Client: The target is Lin1280, a Listeria protein: MVADREIEKVEESNEELVYDITAFLPGKHEEKVKLERAVSNRFKDKNGNVIKFVFENVTSERLEELRKDCTKRIPKGRGRQPEEKFDSDKFQALLALESTVYPKFSSKELLNAYKSPSALEVAKKVLSVPGDYMNWISAASEANGFDDEIDDEAESIELAKN

The starting minibinder is: SRELSEASKREMFEDFLREYERLANAWLEANGGPTEANMAEVRRFFRIMLKFFLYGLRFIDDSQ

Structure prediction before any mutation:
Amino acid sequence: MVADREIEKVEESNEELVYDITAFLPGKHEEKVKLERAVSNRFKDKNGNVIKFVFENVTSERLEELRKDCTKRIPKGRGRQPEEKFDSDKFQALLALESTVYPKFSSKELLNAYKSPSALEVAKKVLSVPGDYMNWISAASEANGFDDEIDDEAESIELAKN
Amino acid sequence: SRELSEASKREMFEDFLREYERLANAWLEANGGPTEANMAEVRRFFRIMLKFFLYGLRFIDDSQ
């Protein structure tokens, strides 16, 4: 009767406000962002096709570890508090290096060919052309969610409303 | 995390801008100069680098 109508009315109203959390459960979404990007036309396979680099995101925890590793304390003299300095260029390079699944800059073949003690040095030598380096940083940043494409889409939606 | 002084933030931002300008100019030179399309790509790169730099500096942490 009246109680039944009130229950039914409440249920209809709640159906409009029901939020499904299922999409956020483990296994119900992509666990990693993966992308492929031609960083430079200089790298071609045996058929003459431009090789695409492969990138994957790191975890937020790993990203914070990298940020801390790129932060130094710079002494300012006796009795003065040390200055902290964040090395943004190093951070970008290390993140790009760890996000690069292919090519593996830590491979023995590349380390030997470039006579380099580290994968970071190999990557800098392979990508010594500044435009290639920029494209590499951009692709790695995109794989880690620093892509402004989402912000541009939201901004475009707002402009379309006007 | 640890907050940085305003002078340190300014210095790091100036270093960031110098590196961005160096990379952007080199990219433009390699890609046919500052055409409208190329400037759009350079601006997109700036926005990506800026988000990255701000993550490192945590400019927004005190907004809570």

What does the site look like?

Consultant: The binder's first helix runs past a target strand, Glu83 to Phe86, and on to Pro130 and Met134. Its second helix meets the target's hydrophobic Phe91, Leu95 and Phe146, beside an acidic rim of Glu142, Asp147 and Asp148. All structures and binding outcomes here are computational predictions, not measurements.

Client: Binder Glu19, in the first helix, lies against the target's Asp89, another negative charge. What does E19R do?

Consultant: Computed binding is essentially unchanged, so the start remains the working design. The mutant has no reliable pose, leaving it unclear why removing an apparent repulsion brings no benefit.

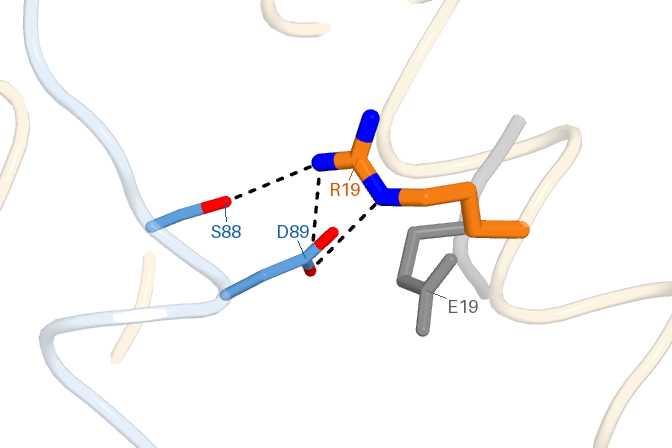
E19R is shown with the old side chain in gray, the new one in orange, and target Ser88 and Asp89 in blue. Dashes in these pictures mark polar contacts in a single prediction; the discussion ignores those that don't recur across predictions.

Client: Binder Gly56, in the second helix, only grazes target Arg67 and Phe86. How about G56D?

Consultant: That mutant is predicted to bind more weakly, and glycine stays. Its placement is uncertain, but there may be too little room here for a charged group that needs water around it.

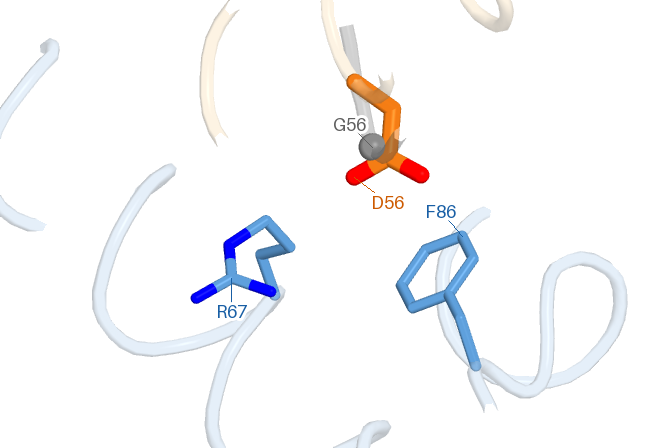
G56D is shown with target Arg67 and Phe86.

Client: Suppose E19N and G56Y come together, changing the residues beside target Asp89 and beside Arg67 and Phe86?

Consultant: Computed binding goes down, so neither is kept. No dependable structure separates their effects, though a bulky tyrosine could crowd a tight space at binder position 56.

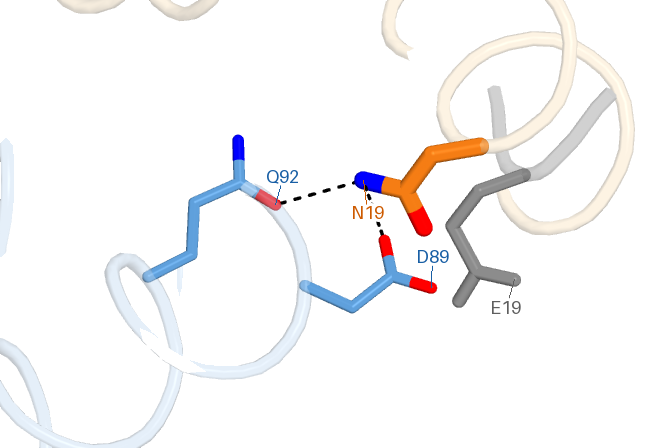
E19N is shown with target Asp89 and Gln92.

Client: Arg2, in the binder's opening loop, forms a salt bridge with target Glu84 but sits near the positive Arg73. What happens with R2K?

Consultant: The predicted effect is neutral, and arginine stays. Lys2 merely brushes target Gln81, so losing an attraction and a repulsion together may even out.

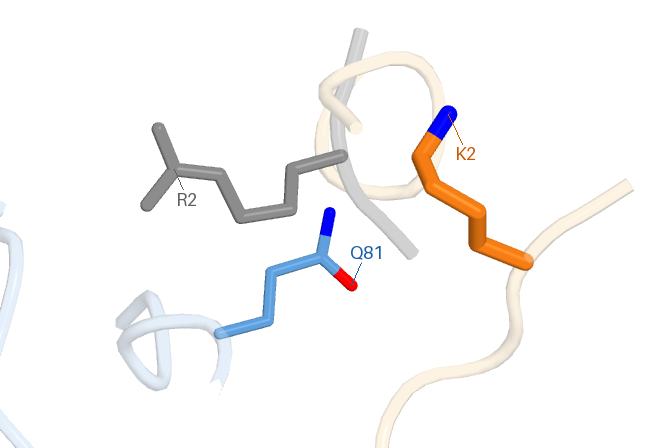
R2K is shown near target Gln81, with the old binder laid onto the new pose.

Client: In the first helix, binder Ser8 hydrogen-bonds to target Glu83, while binder Trp27 rests on target Gly131 and Met134 and hydrogen-bonds to Asn135. What about S8K with W27N?

Consultant: The pair is predicted to destabilize the complex and is dropped. Asparagine probably cannot cover the surface that tryptophan does, but the new contacts are uncertain and either mutation could be responsible.

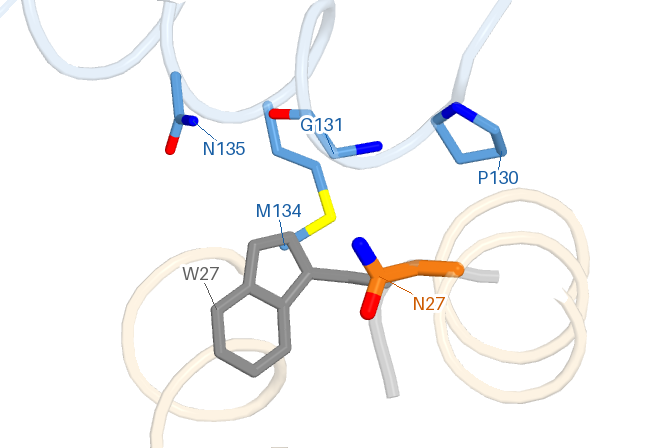
W27N is shown with target Pro130, Gly131, Met134 and Asn135.

Client: Binder Phe52, in the second helix, sits among target Phe91, Gln92, Leu95 and Phe146. How does F52L fare?

Consultant: It is predicted to bind far more tightly and becomes the working design. Leu52 touches the same residues. Elsewhere, binder Tyr20 and Leu23 gain contact with target Met134, while binder Phe45 loses target Ile137. Perhaps the smaller, branched side chain fits this hydrophobic patch better and lets both helices settle.

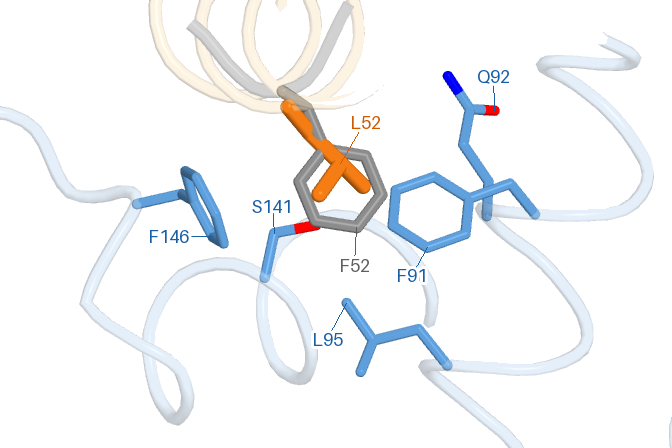
F52L is shown with target Phe91, Gln92, Leu95 and Phe146.

Client: On that same helix, Phe45 touches target Met134 and Ser138. Binder Tyr55 lies against target Leu63, Arg67, Phe91 and Phe146 and hydrogen-bonds to Glu64. What do F45W and Y55I do together?

Consultant: Computed binding goes down sharply, and both are discarded. There is no trustworthy pose. Isoleucine lacks tyrosine's reach and hydroxyl, and tryptophan might crowd its neighbors, so either or both could matter.

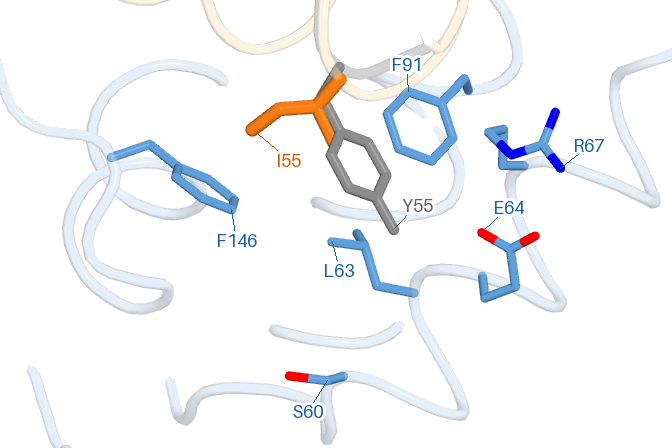
Y55I is shown with target Leu63, Glu64, Arg67, Phe91 and Phe146.

Client: Ala30, late in the binder's first helix, makes no lasting contact with the target. And A30E?

Consultant: The predicted effect is positive, so it joins the working design. Glu30 reaches target Val129 and hydrogen-bonds to the backbone of Gly131, while binder Met49 picks up target Ile137. The new hydrogen bond plausibly outweighs repulsion from the target's nearby Asp132.

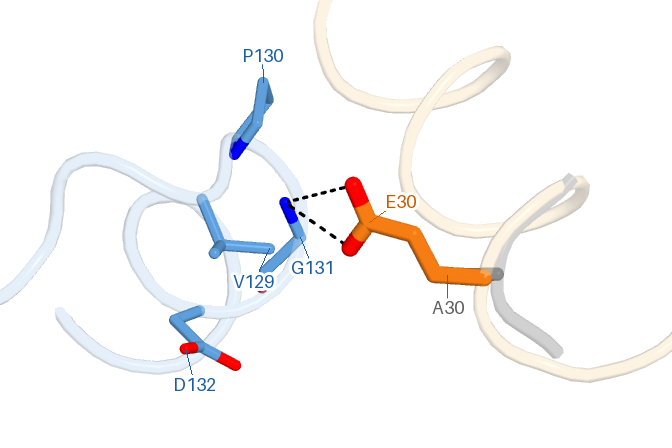
A30E is shown with target Val129, Pro130, Gly131 and Asp132.

Client: Binder Phe45 still leans on target Met134 and Ser138. What comes of F45K?

Consultant: It is predicted to stabilize the complex and is carried forward. Lys45 keeps both contacts and adds a hydrogen bond to target Asn135. Binder Ile48 also gains target Ser138, and binder Met49 gains target Met134. Lysine's carbon chain probably stands in for the ring, while its amine suits the polar edge of this patch.

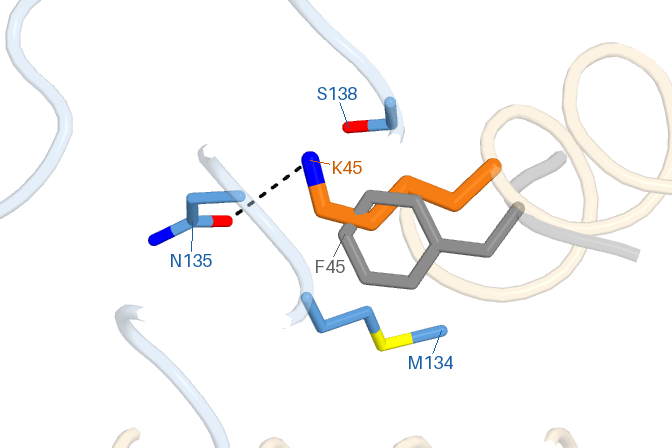
F45K is shown with target Met134, Asn135 and Ser138.

Client: Binder Phe16, in the first helix, has only glancing contact with target Ser88 and Gln92. What about F16I?

Consultant: This mutant is predicted to bind more weakly, so phenylalanine stays. Ile16 skims target Ser88 and Asp89. Binder Tyr20 and Lys45 lose their contact with target Met134, although binder Val42 gains it and Tyr20 finds a hydrogen bond to target Gln92. The ring may act indirectly, holding its neighbors in position.

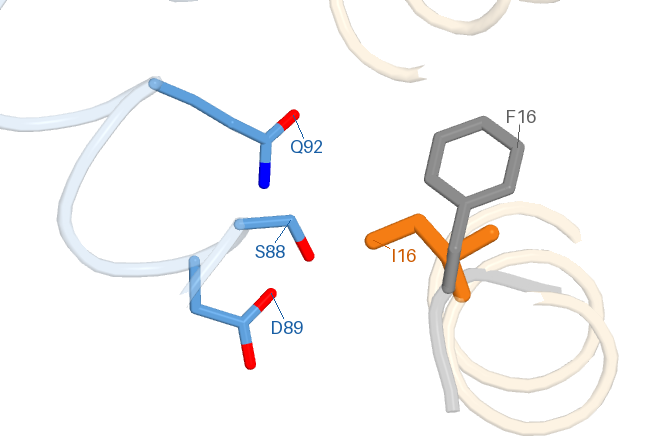
F16I is shown with target Ser88, Asp89 and Gln92.

Client: Met12, in the binder's first helix, touches target Lys85 and Phe86. Binder Phe59, in the loop after the second helix, lies on target Arg67. How do M12A and F59P fare together?

Consultant: Computed binding goes up, and the working design takes both. Ala12 scarcely reaches target Phe86 and Ser88, while the Pro59 backbone hydrogen-bonds to target Arg67. Binder Arg2 regains its salt bridge to target Glu84, and binder Lys51 loses one to target Asp152. Proline may stiffen the loop, or alanine may ease the helix's fit, but neither can be credited alone.

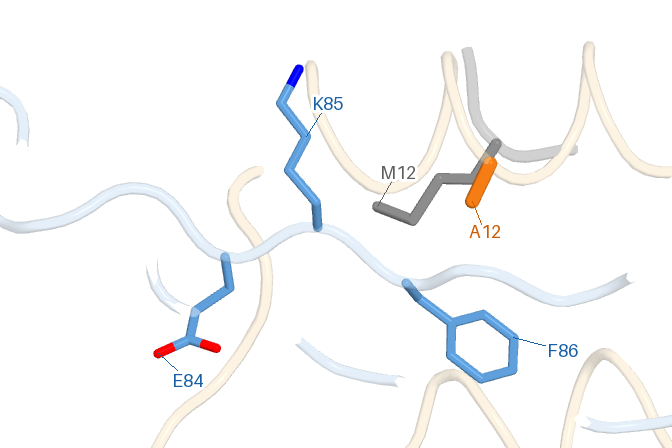
M12A is shown with target Glu84, Lys85 and Phe86.

Client: In that loop, binder Ile60 rests against target Lys68 and Thr71. What does I60M do?

Consultant: Predicted binding holds level, and isoleucine is retained. Met60 keeps those contacts and adds target Arg67, but the cost of ordering a more flexible side chain may cancel the gain.

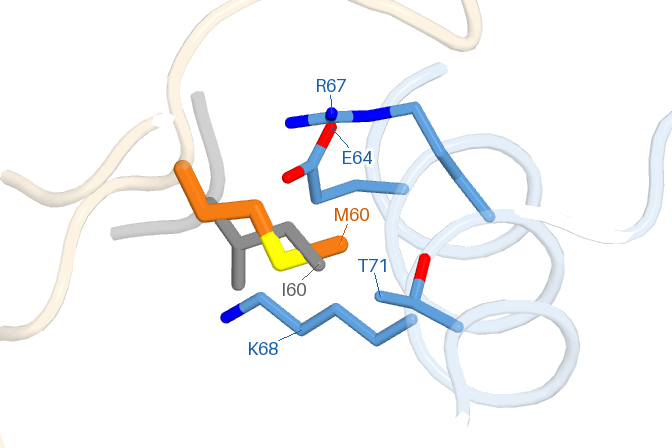
I60M is shown with target Arg67, Lys68 and Thr71.

Client: The backbone of binder Gly56 now hydrogen-bonds to target Arg67. What about G56A?

Consultant: There is little computed difference, so glycine stays. Ala56 keeps the bond and nestles against target Arg67, Phe86 and Phe91. However, binder Leu52 loses target Gln92, and binder Tyr55 loses target Phe91. A methyl group seems to fit by nudging its neighbors, consistent with the weaker predictions for the mutants carrying aspartate or tyrosine here.

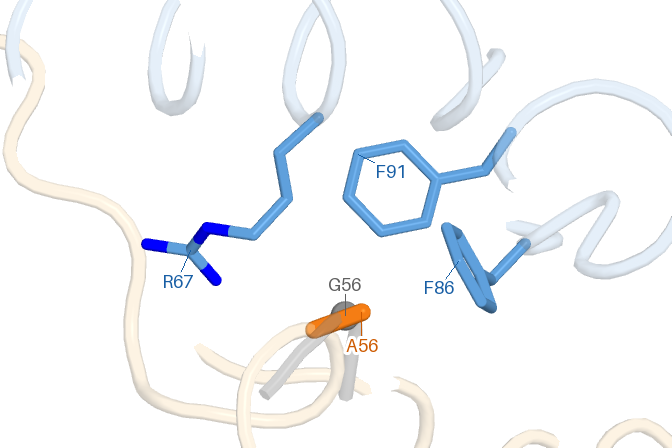
G56A is shown with target Arg67, Phe86 and Phe91.

Client: Binder Lys51, in the second helix, lies along target Phe146 and hydrogen-bonds to the backbone of Asp147. How does K51F compare?

Consultant: It is predicted to bind about as well and is not adopted. Phe51 touches target Phe146 and Asp148 without the hydrogen bond, which suggests an even trade of polar contact for packing.

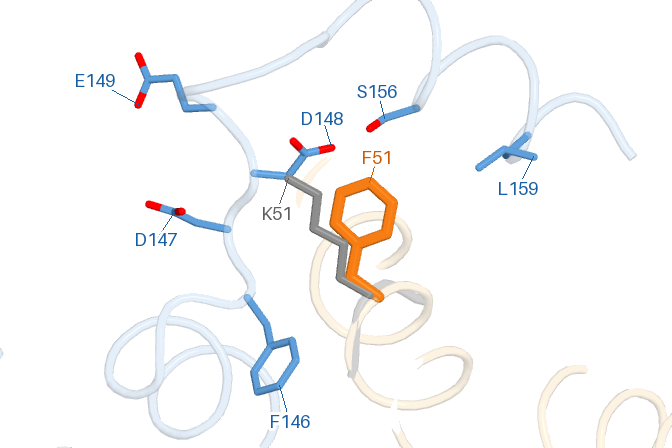
K51F is shown with target Phe146, Asp147 and Asp148.

Client: And K51R, replacing that same lysine beside target Phe146 and Asp147?

Consultant: Computed binding hardly moves, so lysine remains. Arg51 retains only the contact with target Phe146. Lysine, phenylalanine and arginine all touch that ring, which may matter more than their charge.

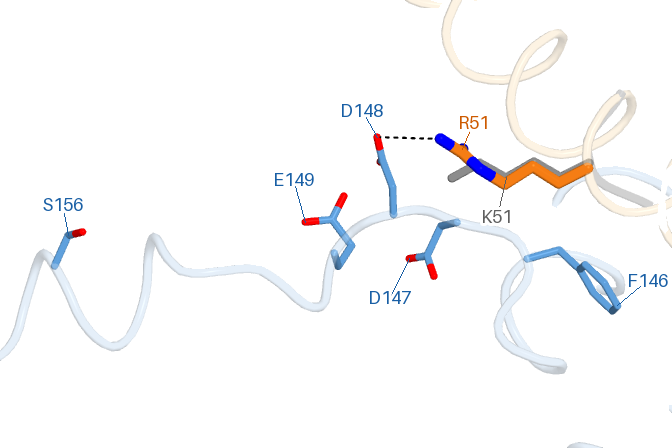
K51R is shown with target Phe146, Asp147, Asp148 and Glu149.

Client: Binder Asp15, in the first helix, has no consistent target partner in the working design. What does D15Y do?

Consultant: The predicted effect is negligible, and aspartate stays. Tyr15 meets target Asp89 while binder Glu19 loses its packing there, so one contact appears to replace another.

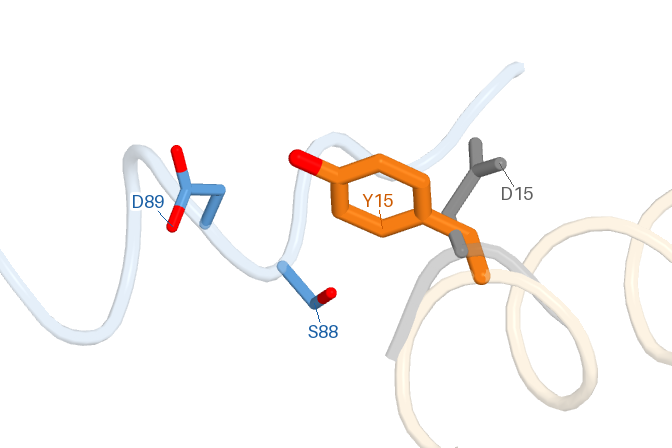
D15Y is shown with target Ser88 and Asp89.

Client: Which design comes out best overall?

Consultant: The one carrying M12A, A30E, F45K, F52L and F59P, which is predicted to bind far more tightly than the start, with a confidently modelled interface: SRELSEASKREAFEDFLREYERLANAWLEENGGPTEANMAEVRRKFRIMLKLFLYGLRPIDDSQ

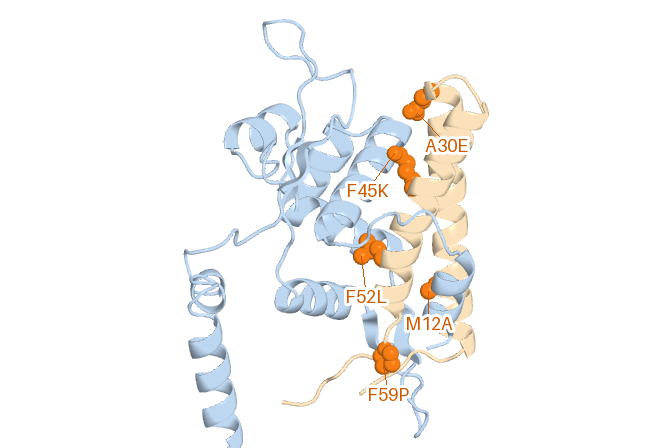
The final complex is shown with the target in pale blue, the binder in pale orange, and the side chains that differ from the start as orange spheres.

Client: So what does this target want from a binder?

Consultant: The predictions favor a well-fitted hydrophobic center, above all leucine rather than phenylalanine at binder position 52, against target Phe91, Leu95 and Phe146. Beside it, binder Tyr55 supplies a ring for packing and a hydrogen bond to target Glu64.

Around target Met134, they favor packing from binder Tyr20, Leu23, Trp27 and Met49, edged by long polar side chains: Glu30 for the target's Gly131 backbone and Lys45 for its Asn135. Binder Arg44 and Arg47 pair with the acidic rim, and Ala12 and Pro59 are favored as a pair.

The predictions argue for keeping binder Phe16 and for glycine or alanine at position 56. They also caution against shrinking Trp27 or Tyr55, though that evidence comes from double mutants. Binder positions 2, 15, 19, 51 and 60 tolerate the single mutations tried, so an added contact or a matched charge does not by itself raise computed binding.